# Fitting a nanobody to the helical surface of a DUF1798 protein

The chemical problem at this site is that greasy and charged groups sit side by side. The target, a DUF1798 family protein from Bacilli, presents helices on which aliphatic and aromatic side chains lie among glutamates, glutamines and lysines. A binder has to cover the nonpolar surface while leaving the polar groups with either a partner or access to water.

Target sequence: MLVWKQTTKLIEECEQCVARFWQMREEDRTPDFYGEVKPHADEIHMLLTEWQQEANQWIHRHQPKYMHTQQIASVSEAMEQFVVQSFYKETSKKRFLDAIHSTSYTLKNVERLLKEATQDAIEETND

Starting nanobody (VHH): EVQLVESGGGLVQAGGSLRLSCVASGITFIDHLMAWYRQPPGNERDWVATIYRTLKYYADSVKGRFTVSRDNAKNTLYLQMNSLEPEDTATYYCWDLRNSIWGQGTLVTVSS

The two are predicted to dock like this:
């Protein structure tokens, strides 16, 4: 399922953001915006755009009880911001980590619901 | 079911050492970003240390005194705490980012 794979990749990006955030502070480094920040931010933007489209279609078709398009939009907005922020040592630790915790929690819930829907479809065909 | 269970907390005098463990069940956390946080009594949960693959990062307040490590064969994350101070008194939690799960915590009390 494409949206499941995209969700997993976004969770992996959350991990990379946290690691990058600390690495930039340890190195006391200013990033090259055009050489490293923008190319990565553009890649994640494309993934988020595609993911949001797939997730919203899945929500429309399955009407899950505990997942809504506003949560998908909120994840996309947060990730657009903290992917860039992860490159900069001046980023607030508390605000950044709070955004990571909230976003990764939502992404994990999306991943779990997609897994349950796959399992429910398998059980129906086996009955 | 994914669970994280911390252990190794207790009462220790200032200057002492403790080793905390966080055992994972229902997952393997090889290469997962894992972290230790702590919540002092009456305060918010504060970041302590992070491990990601071979990379390790520490809060300024614990740098040089605490060491995070993991044993993938035992699915266990460790926090070695040396030169403990009363300000280190807190409930310590482990966190797995990829599974978005916290342990229930282990209490560390450092007396003067």
């Amino acid at each position: 399922m494409l949206v499941w794979k995209q969700t997993t990749k976004l969770i992996e990006e959350c991990e990379q953001c946290v690691a990058r955030f600390w690495q930039m502070r340890e190195e006391d480094r200013t990033p090259d915006f055009y050489g490293e920040v923008k190319p990565h931010a553009d890649e994640i933007h494309m993934l988020l755009t595609e993911w949001q489209q797939e997730a919203n279609q899945w929500i429309h078709r399955h009407q899950p009880k505990y997942m809504h398009t506003q949560q998908i939009a909120s994840v996309s907005e947060a990730m657009e911001q903290f992917v860039v922020q992860s490159f900069y040592k001046e980023t607030s630790k508390k605000r950044f980590l709070d955004a990571i915790h909230s976003t990764s929690y939502t992404l994990k819930n999306v991943e779990r619901l997609l897994k349950e829907a796959t399992q429910d479809a398998i059980e129906e065909t086996n009955d | 079911e994914v669970q994280l269970v911390e252990s190794g907390g207790g009462l220790v005098q200032a200057g002492g050492s403790l080793r905390l463990s966080c055992v994972a069940s229902g997952i393997t956390f090889i290469d997962h970003l894992m972290a230790w946080y702590r919540q002092p009594p009456g305060n918010e949960r504060d970041w302590v240390a992070t491990i990601y693959r071979t990379l390790k990062y520490y809060a300024d307040s614990v740098k040089g005194r605490f060491t995070v490590s993991r044993d993938n064969a035992k699915n266990t994350l460790y926090l070695q705490m040396n030169s403990l101070e009363p300000e280190d008194t807190a409930t310590y939690y482990c966190w797995d980012l990829r599974n978005s799960i916290w342990g229930q915590g282990t209490l560390v009390t450092v007396s003067s």

All structures and outcomes here are model predictions, not experimental results. Residues are numbered sequentially along each chain, without an antibody numbering scheme. Each variant is made from the running best and compared with it.

## 1. Y57I and S100N

The first variant combines Y57I in CDR2 with S100N in CDR3, and the predicted outcome is a large loss of affinity. In the starting design, binder Tyr57 lies against target Trp22, Gln23 and Glu26 and hydrogen bonds to Gln23. Binder Ser100 rests against target Tyr105 and Lys108.

The variant cannot be placed reliably on the target. Isoleucine lacks the ring and hydroxyl of tyrosine, and asparagine needs more room than serine, so either mutation could be responsible. Neither is kept.

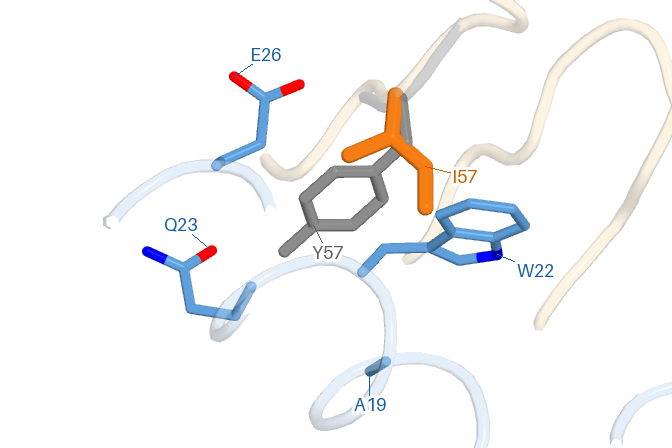
Y57I overlaid on the earlier pose, with the old side chain in gray, the new one in orange and target Ala19, Trp22, Gln23 and Glu26 in blue. The close-ups each come from a single predicted structure, whose polar contacts are dashed; a bond that most other predictions lack is treated as absent in the text.

## 2. L97P

Following L97P in CDR3, predicted affinity decreases sharply. Binder Leu97 reaches across the site, touching target Cys14, Glu15 and Val18 on one helical stretch and Ser104 on another. With proline, no dependable binding mode emerges. Proline has less reach and restricts the backbone, so it probably both vacates this space and distorts the loop. Leucine stays.

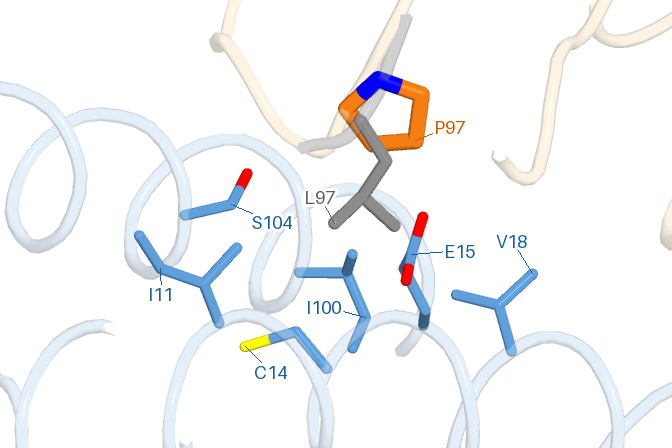
L97P overlaid on the earlier pose, near target Cys14, Glu15, Val18 and Ser104.

## 3. L55Y and Y57N

If L55Y and Y57N are introduced in CDR2, the computed verdict for binding is severe impairment. Binder Leu55 has no consistent target contact, whereas Tyr57 covers the patch around target Trp22 and Gln23. The new contacts are too uncertain to describe.

Asparagine can hydrogen bond but offers little packing surface, which makes the missing ring a plausible cause. Harm from the new Tyr55 cannot be excluded, and the starting design remains the running best.

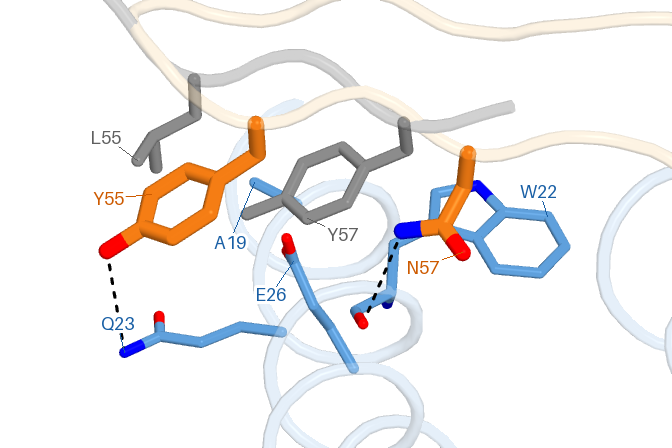
Y57N and L55Y with target Ala19, Trp22, Gln23 and Glu26.

## 4. W95N

In the W95N variant, predicted recognition of the target is better. Binder Trp95, at the base of CDR3, leans on target His101, which the smaller asparagine only grazes. Meanwhile, binder Leu97 gains contact with His101 and a backbone hydrogen bond to target Ser104. It gives up target Cys14, and binder Ser100 loses touch with target Lys108.

One reading is that removing the bulky indole lets the loop settle more favorably against the helix. W95N is carried forward.

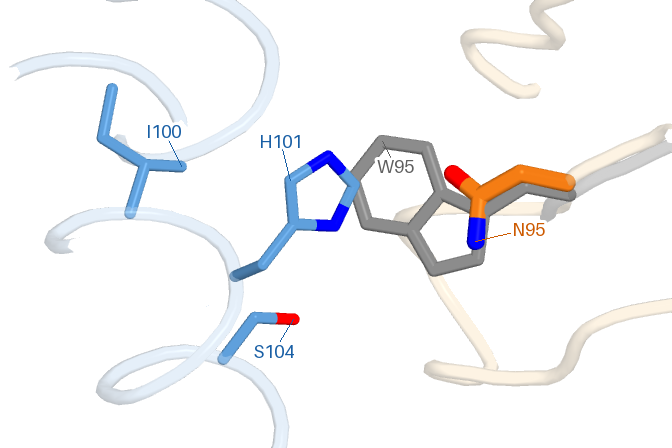
W95N with target Ile100, His101 and Ser104.

## 5. L97I

The expected effect of L97I is that binding gets weaker. Binder Leu97 now sits among target Glu15, Val18, Ile100 and His101. Isoleucine keeps the backbone hydrogen bond to target Ser104 and adds packing there, but misses Val18. Binder Asp96 also comes close to target Glu15, bringing like charges together.

The hydrogen bonds from binder Tyr57 to target Gln23 and from binder Asn99 to target Lys108 disappear, although binder Ser100 regains Lys108. Branching next to the backbone seems to fit this space less well, and leucine is retained.

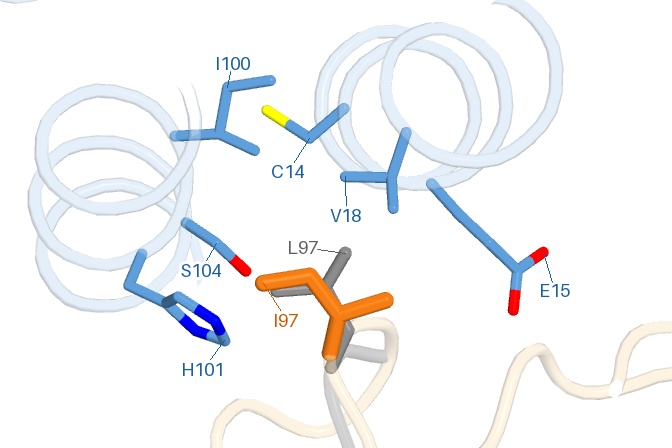
L97I with target Glu15, Val18, Ile100, His101 and Ser104.

## 6. R98N

For R98N in CDR3, the predicted outcome is a large loss of affinity. Binder Arg98 lies along target Glu15 and forms a salt bridge with it. Asparagine is neutral and much shorter, and the variant finds no convincing position on the target. Losing the charge pair is the likely explanation, so arginine stays.

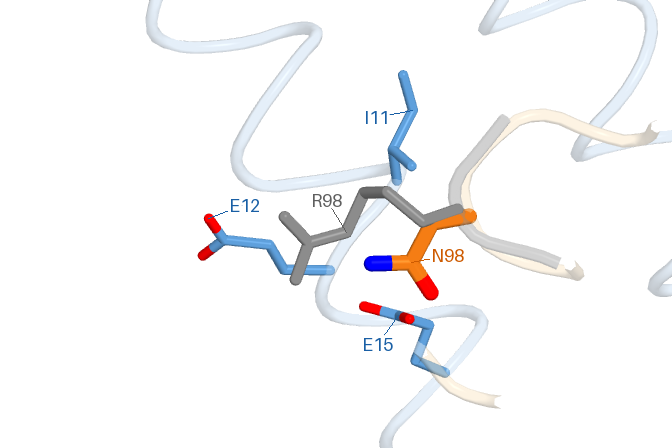
R98N overlaid on the earlier pose, near target Ile11, Glu12 and Glu15.

## 7. Y57W

After Y57W, computed affinity increases relative to the running best. Like the tyrosine, binder Trp57 contacts target Trp22 and Gln23 and hydrogen bonds to Gln23, but it also reaches Ala19. An indole offers a broader face while still carrying a hydrogen bond donor, which probably suits this partly nonpolar patch. Y57W joins W95N in the running best.

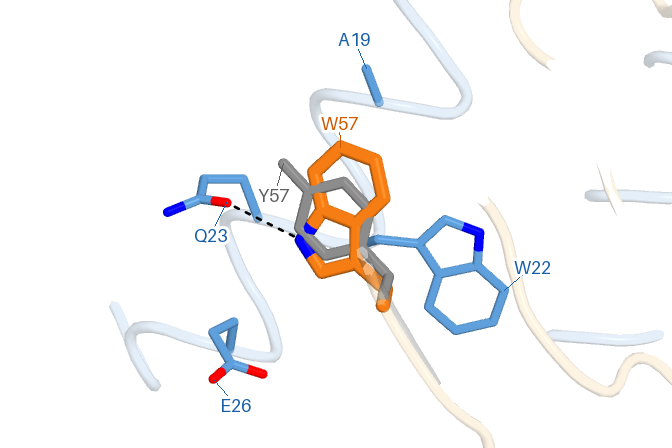
Y57W with target Ala19, Trp22, Gln23 and Glu26.

## 8. L55Q and W57M

With L55Q and W57M introduced, the modelled verdict for binding is impairment. Binder Met57 touches target Trp22 and Glu26, but lacks the tryptophan's packing against Ala19 and Gln23 and its hydrogen bond. Binder Gln55 only brushes this patch, much as Leu55 brushes Gln23. Elsewhere, binder Leu33 loses target Ala19, and binder Thr50 loses target Trp22.

A flexible thioether looks like a poor substitute for the flat ring, though the two mutations are not separated. Both are dropped.

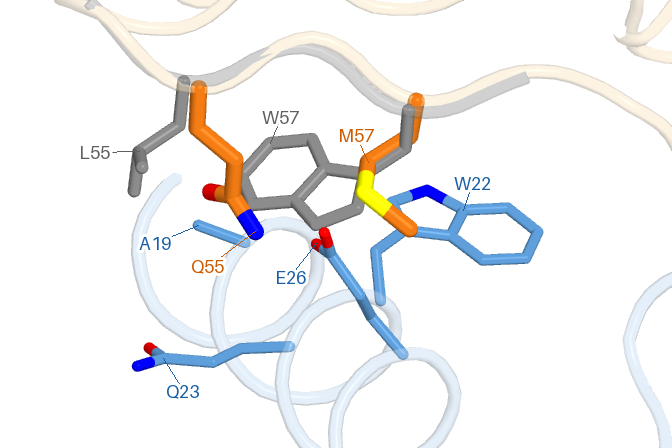
W57M and L55Q with target Ala19, Trp22, Gln23 and Glu26.

## 9. S100N

In the S100N variant, recognition of the target is predicted to be much poorer. In the running best, binder Ser100 hydrogen bonds to the backbone of target Tyr105. Asparagine rests against target Ser104 and Tyr105 without making that bond.

The small hydroxyl appears to fit a geometry that the longer amide cannot match, and serine is kept. S100N may therefore have contributed to the result of variant 1, which cannot be blamed on Y57I alone.

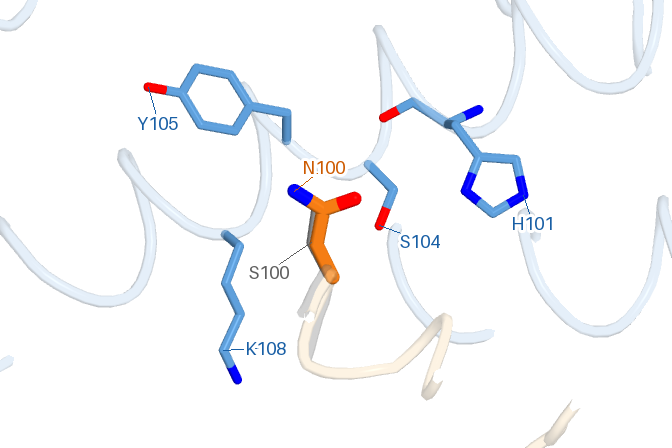
S100N with target His101, Ser104, Tyr105 and Lys108.

## 10. L97Q

L97Q is expected to make binding much weaker. The neighbors of binder Leu97 include the nonpolar target residues Val18 and Ile100, and the glutamine variant yields no trustworthy complex. Glutamine has enough length, but placing its amide here would presumably strip away water without adequate hydrogen bonds in return. The running best is unchanged.

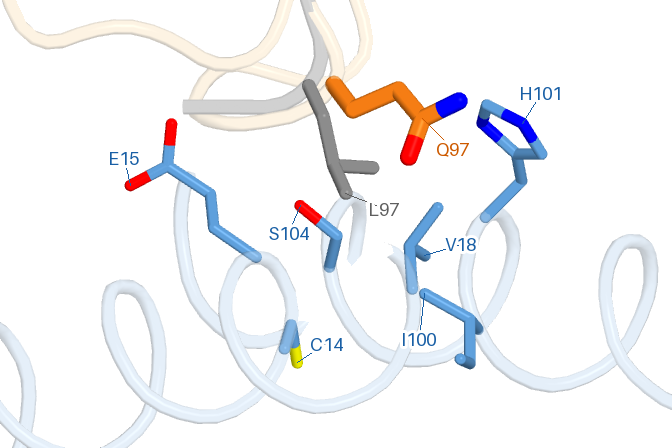
L97Q overlaid on the earlier pose, near target Glu15, Val18, Ile100 and His101.

## 11. Y52Q and R98M

For Y52Q in CDR2 with R98M in CDR3, the prediction is a large loss of affinity. Beforehand, binder Tyr52 lies against target Gln16 and Ala19 and hydrogen bonds to Gln16, while binder Arg98 pairs with target Glu15. Afterward, the binder's placement is unresolved.

Methionine preserves much of arginine's length but has no charge. That fits a need for the salt bridge, although losing the tyrosine ring may also matter. Neither mutation is kept.

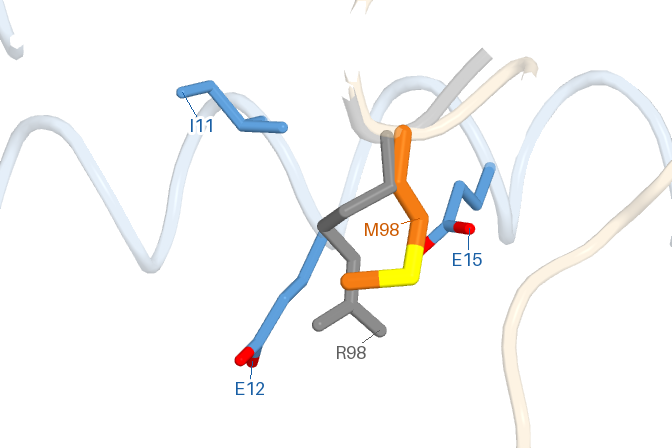
R98M overlaid on the earlier pose, near target Ile11, Glu12 and Glu15.

## 12. R53K and K56I

Following R53K and K56I in CDR2, predicted affinity increases. Binder Arg53 only skims target Gln16, and Lys53 has no persistent target contact. Neither does lysine or isoleucine at position 56. The visible gain is that binder Tyr52 now rests against target Glu15.

An indirect effect on the loop is possible, but the contacts do not really explain the result or show which mutation matters. Both are carried forward.

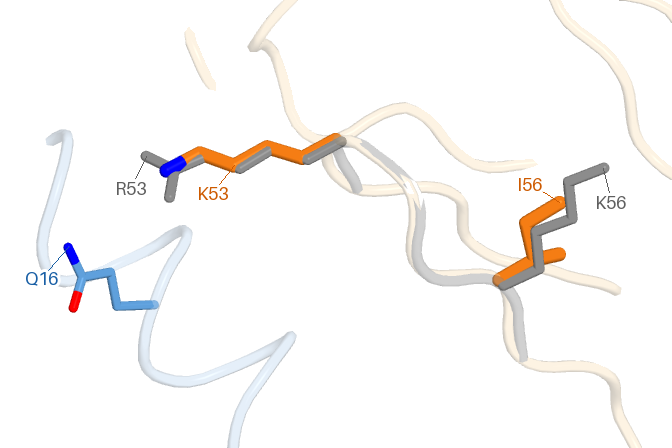
R53K and K56I with target Gln16.

## 13. L97I

If L97I is introduced into this newer running best, binding is again predicted to be impaired. Isoleucine keeps the backbone hydrogen bond to target Ser104 but loses Val18, and binder Asp96 approaches target Glu15. Binder Tyr52 also loses its contact with Glu15.

The missing Val18 contact and the close carboxylates recur from variant 5, which makes them the likeliest causes. Leucine stays.

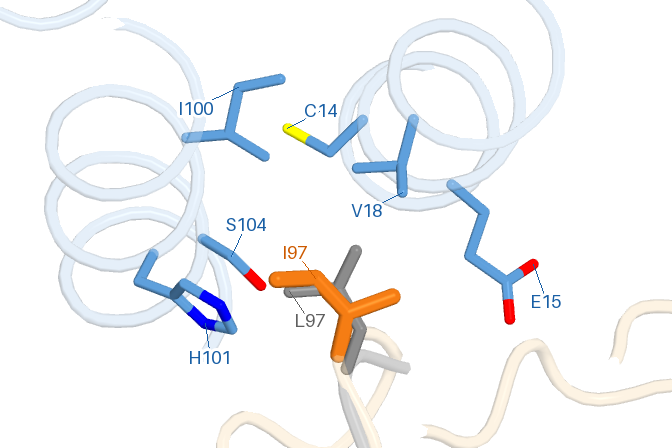
L97I with target Cys14, Glu15, Val18, Ile100, His101 and Ser104.

## 14. I56K and W57Y

In the variant with I56K and W57Y, which restores two starting residues, modelled recognition is poorer. Binder position 56 has no lasting target contact either way. Binder Tyr57 keeps target Trp22 and the hydrogen bond to Gln23, but gives up Ala19 and Glu26, which Trp57 reaches in the running best.

The reduced coverage agrees with variant 7, although I56K may contribute. Ile56 and Trp57 remain.

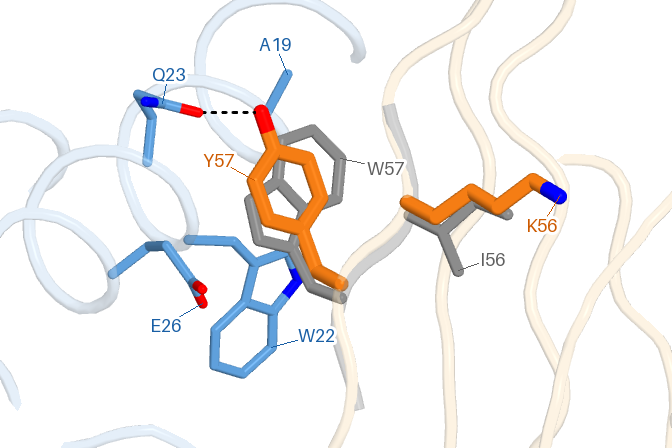
W57Y and I56K with target Ala19, Trp22, Gln23 and Glu26.

## 15. H32R

The predicted effect of H32R in CDR1 is that binding gets weaker. Both histidine and arginine make only marginal contact with target Glu15, so the added charge finds no salt bridge there. Binder Leu97 gains packing against target Ser104, and binder Arg98 gains target Ile11 and a salt bridge to Glu12. These seemingly helpful contacts leave the loss unexplained, and histidine is kept.

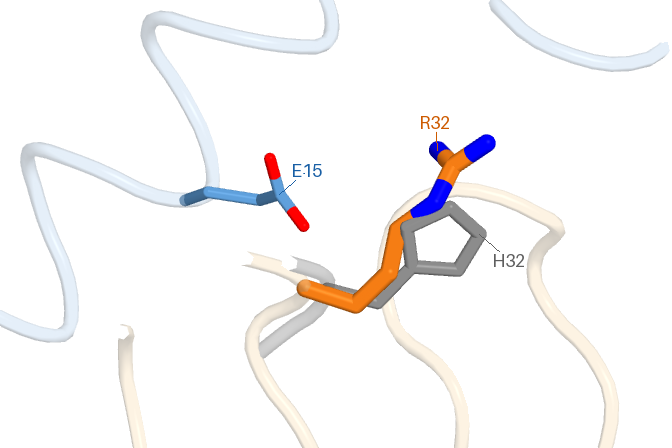
H32R with target Glu15.

## 16. R98F

For R98F, the computed outcome is a large loss of affinity. The salt bridge to target Glu15 is gone, and the nanobody adopts a different pose. Binder Phe98 lies against target Tyr88, Glu90 and Thr91, with backbone hydrogen bonding to Ser92.

Together with the asparagine and methionine variants, this suggests that the charge pair helps hold the binder at its original site. R98F is not kept.

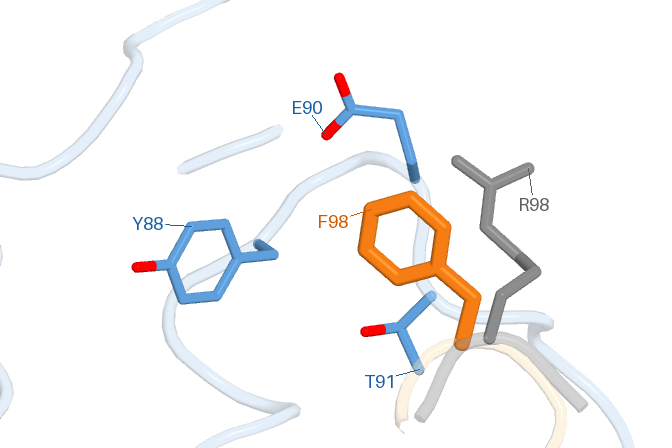
R98F with the old binder overlaid on the new pose, near target Tyr88, Glu90 and Thr91.

## What this target wants from a binder

The overall best design comes from variant 12 and carries R53K, K56I, Y57W and W95N. It is predicted to bind far better than the starting design, and its interface is modelled with confidence.

Final sequence: EVQLVESGGGLVQAGGSLRLSCVASGITFIDHLMAWYRQPPGNERDWVATIYKTLIWYADSVKGRFTVSRDNAKNTLYLQMNSLEPEDTATYYCNDLRNSIWGQGTLVTVSS

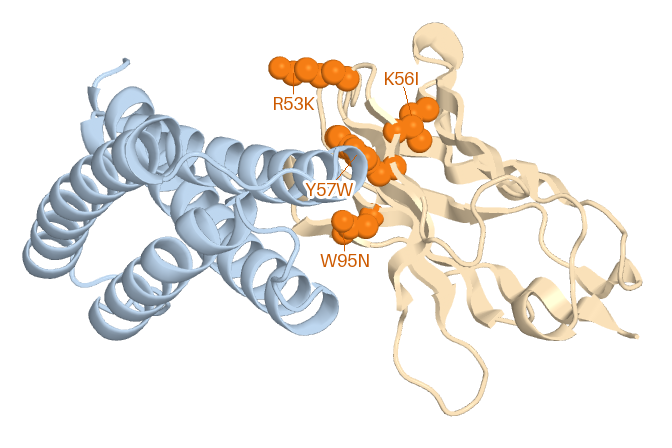
The whole final complex, with the target in pale blue, the binder in pale orange and the side chains that differ from the start as orange spheres.

In CDR3, the predictions favor leucine at 97 to fit between target Val18 and Ile100, arginine at 98 to pair with target Glu15, and a small serine at 100 to bond to the backbone of target Tyr105. At 95 they prefer asparagine to bulky tryptophan. In CDR2, they favor tryptophan at 57, a broad ring that covers target Ala19 and Trp22 and hydrogen bonds to Gln23. Binder Lys53 and Ile56 are favored as a pair, for unclear reasons.

Other modelled contacts are untested by mutation. Binder Leu33 meets target Glu15, Val18 and Ala19, binder Tyr37 and Trp102 meet target His101, and binder Trp47 and Thr50 meet target Trp22. Binder Glu44 and Asn99 partner target Lys94 and Lys108, respectively.

The predictions argue against proline, glutamine or even isoleucine at binder position 97, neutral replacements at 98, asparagine at 100 and arginine at 32. Smaller side chains at 57 also look unfavorable, though the evidence against nonaromatic ones comes only from paired mutations.